Interviewer: What is the target?

Designer: Bacterial ribonuclease HI, which cleaves the RNA in RNA–DNA hybrids. The site spans two helices, the loop between them and a neighbouring strand.

Interviewer: The target sequence is: MYQMYSDGGARGNPGRAATGIIIKDQTGKTLYRLSKYLGIATNNQAEYAALIQGLKFLTQKGIKIVACYLDSELVVRQLNGLYRIKDQKIKEKYQQLSLLISKFKKVTFKHIYRENNVEADKLVNQTLDKVDPVRN

The starting nanobody is: EVQLVESGGGLVQTGGSLRLSCTASGSLNSFNVIGWYRQVPGTQYELVAGIYVVIGPTYEDSVKGRFTISRDNAKNTLYLQMNSLKPEDTGMYYCAGLYRGILRWSWGQGTQVTVSS

Predicted starting complex, target first:
């Protein structure tokens, strides 16, 4: 089973936001690193954007079975149907994600602690560092 | 596995109405989303209307005000009331649900809706 570690974050909430995605094979070997600057978004919008970006990439690679790991317990609970979504932009992303899942045989979402998602978090910060103006 | 079986499709004139039914072999509460999807030949599947556990009822913009999704949990049945039908509504309509937990889609076999001029 392929593994996808994703993170989305913003400096400010909302603020400058980015995605970070690490894709590993079943042995834990890193195969792909993805990131993207999102412009202004909330932390939760960035988390959903990272999932959508990573799952789209996996469909383009023909990967049908994936375990997804992220450090947002709120988002994991929403994805598993345990917690309501009220924000309209998040509803739209959830609907998009739900249809994207149809291209897979199996997708799972599990919460992991931030200290276990360091690689994805690093990609987010690297992306934001590239776009932040240096004024000092 | 919960089986989904559609019925109620057919041929109808523009402006007419149809009511689609989807009977599940188990509880509709097995799904994070249960809804109606359509495919026009040569196109991708698109959501017509769905009931999401975490969002509530949702409709495609082109059917808002004309279609109404509902469910009867005691009968394990999902309905789509389609009013003011247009030729553009022609297509194969599928009942489909996304399972809780594993997040795998279950699809019915489809029912044809044809709207004539």
């Amino acid at each position: 089973m392929y593994q996808m570690y994703s993170d989305g974050g913003a400096r400010g909430n909302p603020g400058r936001a980015a995605t970070g995605i690490i894709i590993k094979d079943q042995t834990g070997k890193t195969l792909y690193r993805l990131s993207k600057y999102l412009g202004i978004a909330t932390n939760n919008q960035a988390e959903y954007a990272a999932l959508i970006q990573g799952l789209k990439f996996l469909t383009q690679k023909g990967i049908k079975i994936v375990a997804c790991y992220l450090d947002s317990e709120l988002v994991v609970r929403q994805l598993n149907g345990l917690y309501r979504i009220k924000d309209q932009k998040i509803k739209e992303k959830y609907q998009q994600l739900s249809l994207l899942i149809s291209k897979f045989k199996k997708v799972t979402f599990k919460h992991i602690y931030r200290e276990n998602n360091v690689e994805a978090d690093k990609l987010v910060n690297q992306t934001l560092d590239k776009v932040d103006p240096v004024r000092n | 596995e919960v089986q989904l079986v559609e019925s109620g499709g057919g041929l109808v004139q523009t402006g007419g109405s149809l009511r689609l039914s989807c009977t599940a072999s188990g509880s509709l509460n097995s799904f994070n989303v249960i809804g109606w999807y359509r495919q026009v030949p040569g196109t991708q599947y698109e959501l017509v209307a769905g009931i999401y556990v975490v969002i509530g009822p949702t409709y495609e913009d082109s059917v808002k005000g004309r279609f109404t999704i509902s469910r009867d949990n005691a009968k394990n049945t999902l309905y789509l009331q389609m009013n003011s039908l247009k030729p553009e509504d022609t297509g194969m309509y599928y009942c489909a649900g996304l399972y809780r937990g594993i997040l795998r889609w279950s699809w019915g076999q489809g029912t044809q809706v044809t709207v004539s001029s």

How should I read the results?

Designer: Every structure and binding outcome here is a model's prediction, not a laboratory measurement. Numbering runs sequentially along each chain, without an antibody scheme. Each step mutates the nanobody and is compared with the baseline, the best design so far.

Interviewer: We begin with L103I+W105H, in CDR3. L103 touches target F109, while W105 hydrogen-bonds to target S98's backbone and lies against I101 and S102.

Designer: Computed binding drops sharply, and the model cannot place the nanobody reliably. Histidine may cover the helix too poorly, or isoleucine's branching may fit badly.

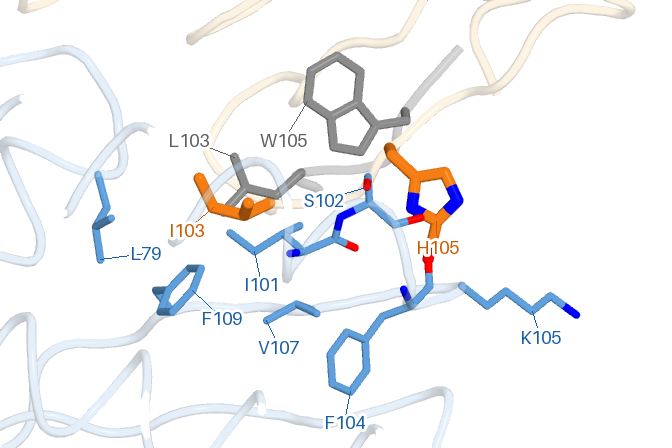
L103I+W105H near target I101, S102 and F109, with old side chains gray, new ones orange and target residues blue. Each close-up shows one of several predicted models, with close polar atoms joined by dashes; the text follows the consensus of the predictions, so the two can differ.

Interviewer: What about T58S+L103M? T58, in CDR2, hydrogen-bonds to target Q95, and L103 again starts against target F109.

Designer: Computed binding goes up, making this the baseline. Serine keeps the hydrogen bond, while methionine touches target N80, I101 and V107 as well as F109. Its flexible chain plausibly suits this largely hydrophobic patch, though both mutations could contribute.

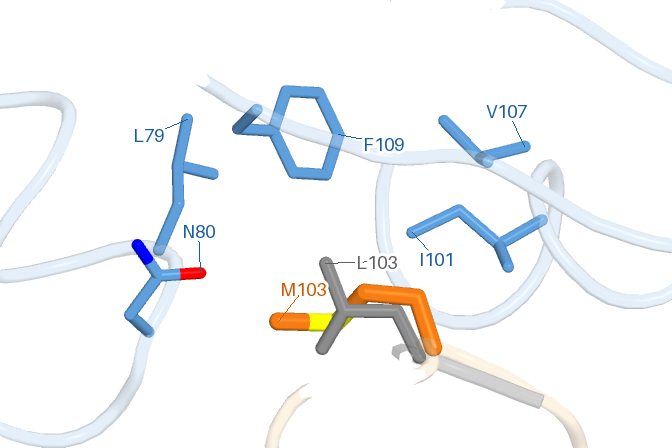
L103M among target L79, N80, I101, V107 and F109.

Interviewer: And N32H+Y52F+V54I? N32, in CDR1, hydrogen-bonds to target L79's backbone. Y52 meets target Y94 and Q95. V54 nestles against target G81, Y83, R84, I85 and Y94, with a backbone hydrogen bond to I85.

Designer: By the model, this is much less likely to bind. No dependable pose emerges, so the cause is uncertain, but isoleucine may crowd the loop.

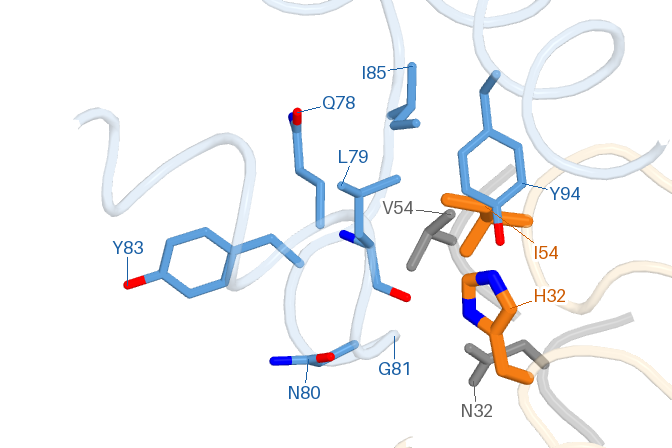
V54I and N32H near target L79, G81, Y83 and I85.

Interviewer: Next is Y52F+V53P+V54L. Y52 and V54 hold those same contacts, and V53 only grazes target G81.

Designer: Computed binding falls steeply, leaving the placement unresolved. Proline could distort the backbone beside the bond to target I85, or leucine could be too bulky.

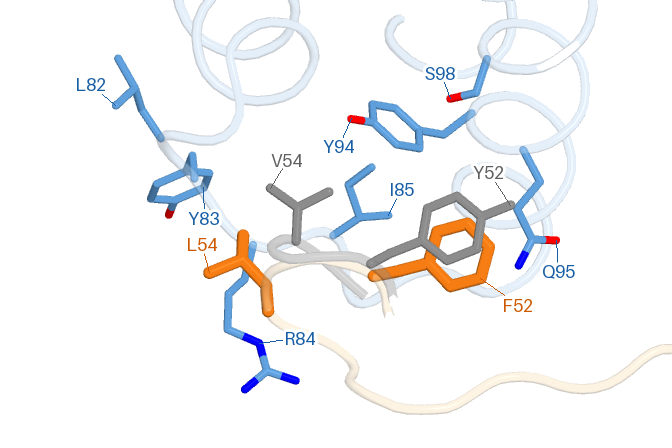
V54L and Y52F, overlaid on the baseline pose, near target I85, Y94 and Q95.

Interviewer: How does R104K+W105Y fare? R104 just brushes target K105, and W105 sits on the helix at target S98, I101 and S102.

Designer: Computed binding rises greatly, and both mutations carry forward. Tyrosine keeps the bond to target S98's backbone and the contacts with I101 and S102, while lysine remains peripheral. Nanobody I102 gains target K106, and M103 loses target N80. A slimmer ring may let CDR3 settle better, although the contacts hardly explain so large a gain.

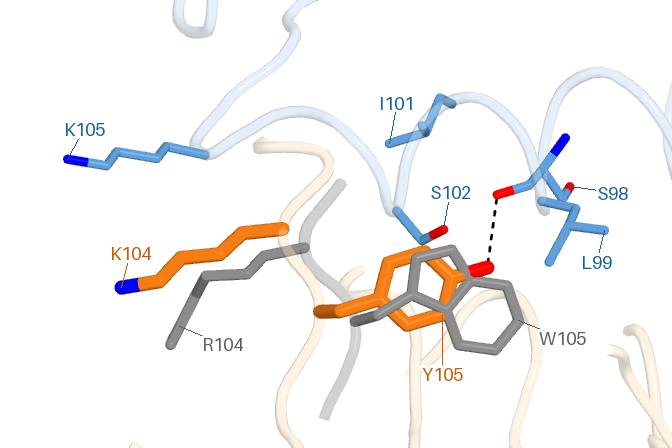
W105Y and R104K beside target S98, I101, S102 and K105.

Interviewer: Then N29S+S58V. N29 has no lasting target contact, and S58 hydrogen-bonds to target Q95.

Designer: Computed binding is essentially unchanged, so the baseline stays. S29 also makes no stable contact, and valine touches target Q95 without a hydrogen bond, suggesting that bond is dispensable.

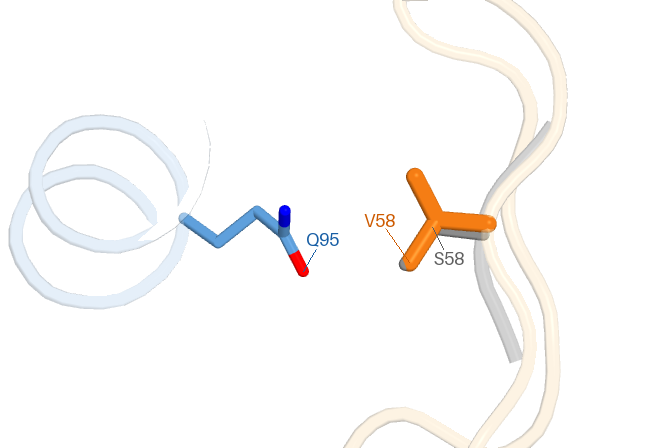
S58V beside target Q95.

Interviewer: What of Y52W+I55L+L98N? Y52 and I55 both touch target Y94 and Q95, with I55 also reaching K91. Nanobody L98 rests against target S98 and I101.

Designer: The model finds this far less likely to bind and offers no trustworthy arrangement. Asparagine may be too polar beside target I101, though the CDR2 mutations could matter as much.

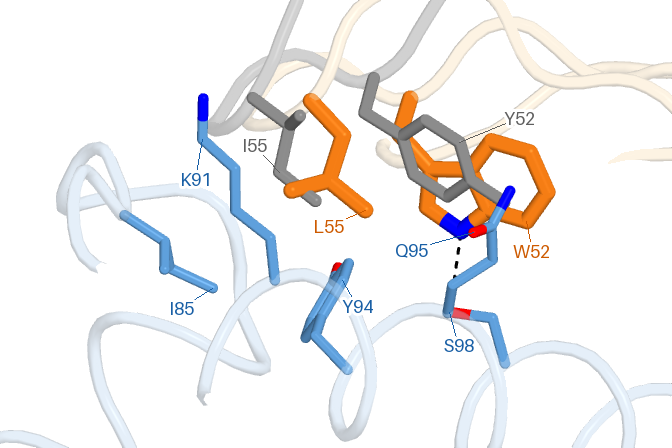
I55L and Y52W near target K91, Y94 and Q95.

Interviewer: Consider V54I+L98I+R100E. V54 fits the target loop around I85, L98 contacts the helix, and R100 hydrogen-bonds to target G81's backbone.

Designer: Down goes computed binding, by a wide margin, with no reliable pose. Glutamate cannot donate a hydrogen bond as arginine does, and crowding at 54 is another possibility.

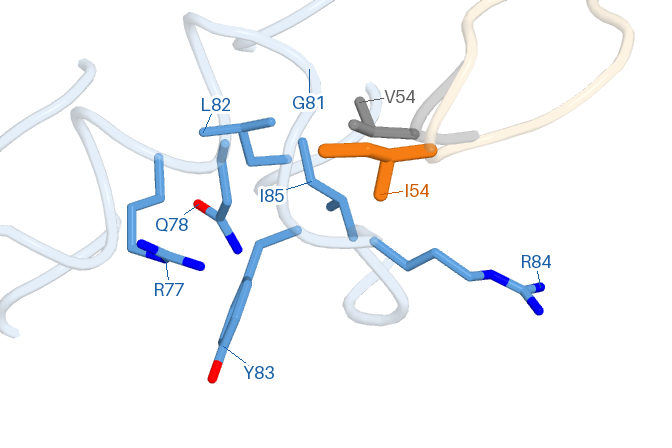
V54I, overlaid on the baseline pose, near target G81, Y83, R84 and I85.

Interviewer: And L98I+Y105S? Both original residues touch target I101, and Y105 also bonds to target S98's backbone.

Designer: There is a large fall in computed binding. Isoleucine keeps leucine's contacts, but serine gives up tyrosine's, bonding instead to target F104's backbone. Nanobody M103 also loses target I101. The missing ring is the likelier cause.

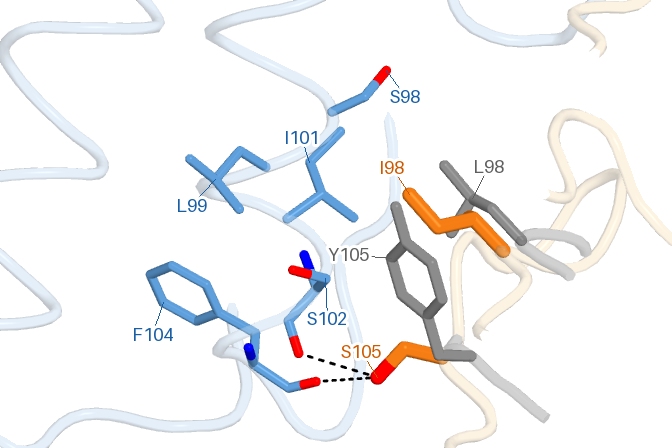
Y105S and L98I near target S98, I101, S102 and F104.

Interviewer: Now Y52W+V54L+R100F. Y52 lies against target Y94 and Q95, while V54 and R100 bond to the target loop's backbone.

Designer: This is far less likely to bind, by the model. Tryptophan adds target L99 and a hydrogen bond to S98. Nanobody N32 gains contact and a hydrogen bond with target Y94, and L47 reaches target L99. However, leucine retains only target I85 and Y94, phenylalanine merely touches G81, and both bonds to the loop disappear. The new contacts apparently cannot replace that grip.

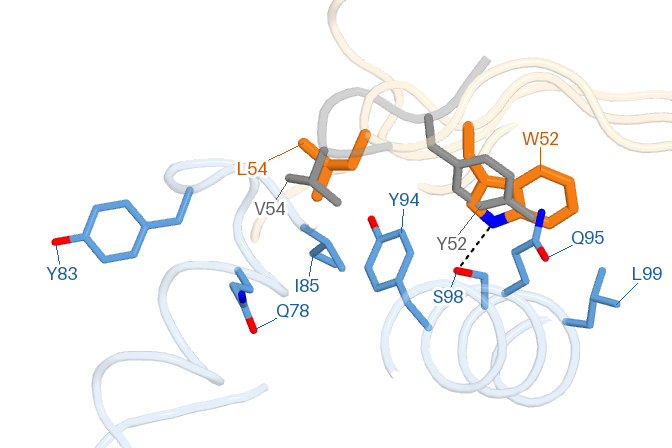
V54L and Y52W near target I85, Y94, S98 and L99.

Interviewer: What happens with P57N+G101I+I102V? P57 makes no consistent contact, G101 skims target N80 and V107, and I102 touches target K106.

Designer: Computed binding goes up, and all three join the baseline. Valine touches target T108 as well as K106, isoleucine only brushes target N80, V107 and T108, and N57 has no stable partner. These β-branched residues may favor an extended shape alongside the target strand, but their individual effects are unknown.

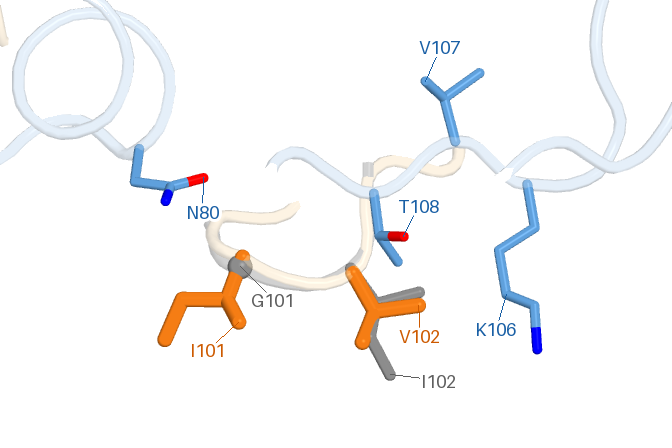
I102V and G101I near target N80, K106, V107 and T108.

Interviewer: Take N32F+S58K+R100S. The originals hydrogen-bond to target L79, Q95 and G81, respectively.

Designer: The model rates binding much less likely and cannot settle on a pose. Phenylalanine has no side-chain donor, and serine is probably too short to replace arginine.

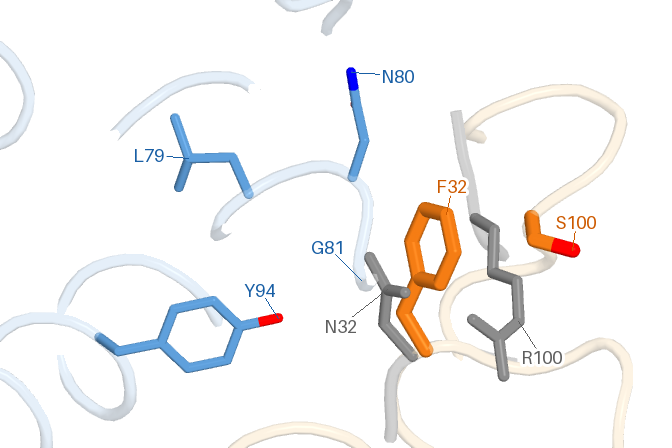
N32F and R100S near target L79, N80 and G81.

Interviewer: How about N32P+Y105G? N32 and Y105 bond to the backbones of target L79 and S98, respectively.

Designer: Computed binding plunges, and the docking is uncertain. Removing the amide and the ring plausibly releases two separate anchors.

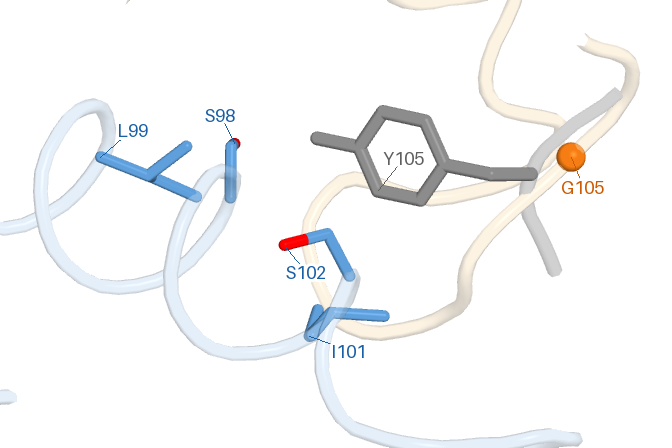
Y105G, overlaid on the baseline pose, near target S98, I101 and S102.

Interviewer: And S58K+L98V? S58 bonds to target Q95, and L98 meets target S98 and I101.

Designer: Computed binding goes down. Lysine touches target Q95 without the bond, and valine loses steady contact. Nanobody I55 gains target I85, while M103 loses target L79. Since the bond at 58 seemed dispensable earlier, the shortened side chain at 98 is suspect, though lysine's charge could contribute.

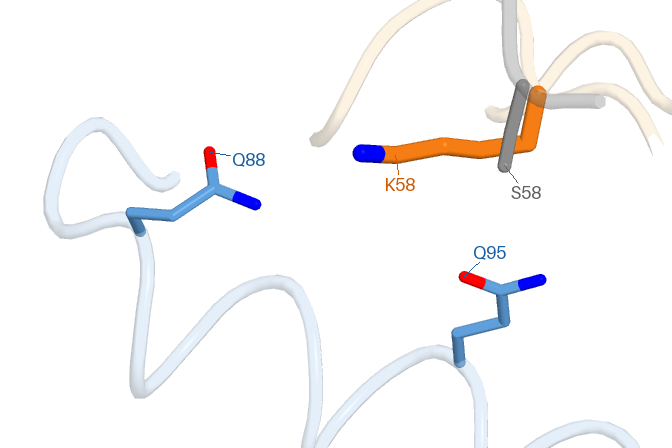
S58K near target Q88 and Q95.

Interviewer: What about I55T+L98F? I55 contacts target K91, Y94 and Q95, and L98 sits against target S98 and I101.

Designer: By the model, binding becomes far less likely, with no convincing placement. Threonine offers less hydrophobic surface, and phenylalanine may be too large.

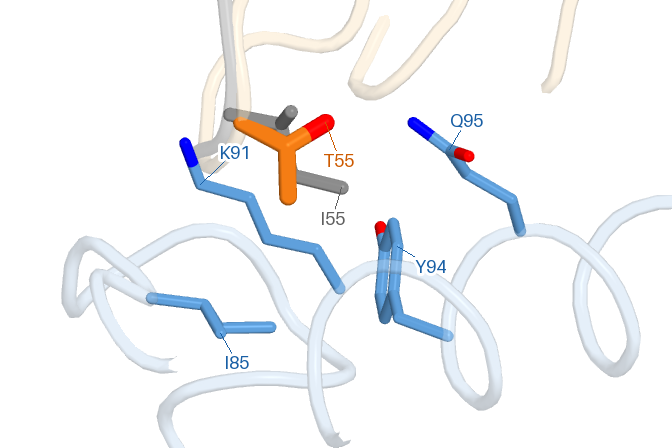
I55T near target I85, K91, Y94 and Q95.

Interviewer: Which design comes out best?

Designer: The one carrying P57N+T58S+G101I+I102V+L103M+R104K+W105Y. Its interface is confidently predicted, and its computed binding is far above the start's.

Its sequence is: EVQLVESGGGLVQTGGSLRLSCTASGSLNSFNVIGWYRQVPGTQYELVAGIYVVIGNSYEDSVKGRFTISRDNAKNTLYLQMNSLKPEDTGMYYCAGLYRIVMKYSWGQGTQVTVSS

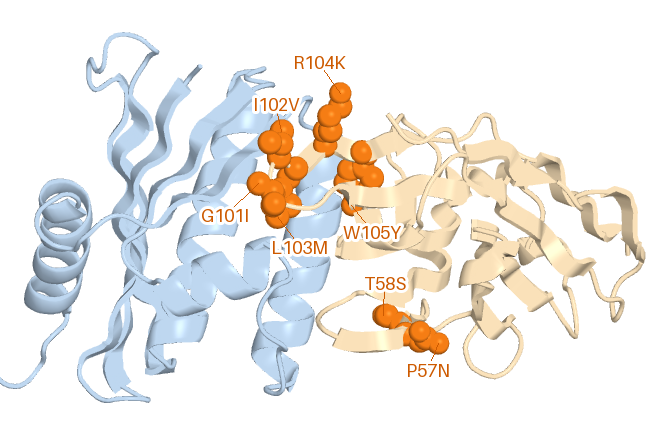
The final complex, with the target pale blue, the nanobody pale orange and mutated side chains as orange spheres.

Interviewer: So what does this target want?

Designer: The predictions favor a grip on the loop, helix and strand together. At the loop, that means compact V54, backbone-bonded to target I85, and the donors N32 and R100 for target L79 and G81. Along the helix, they favor Y52 and I55 against target Y94, framework Y37 against target L99, and L98 with aromatic Y105 around target I101. At the strand, V102 meets target K106 and T108, while flexible M103 reaches F109 and forms a backbone hydrogen bond with V107. Position 58 accepts small polar or nonpolar residues.

They disfavor enlarging 54, removing the donors at 32 and 100, replacing L98, or putting a tiny residue at 105. Because mutations always come in groups here, each single-position preference remains an inference.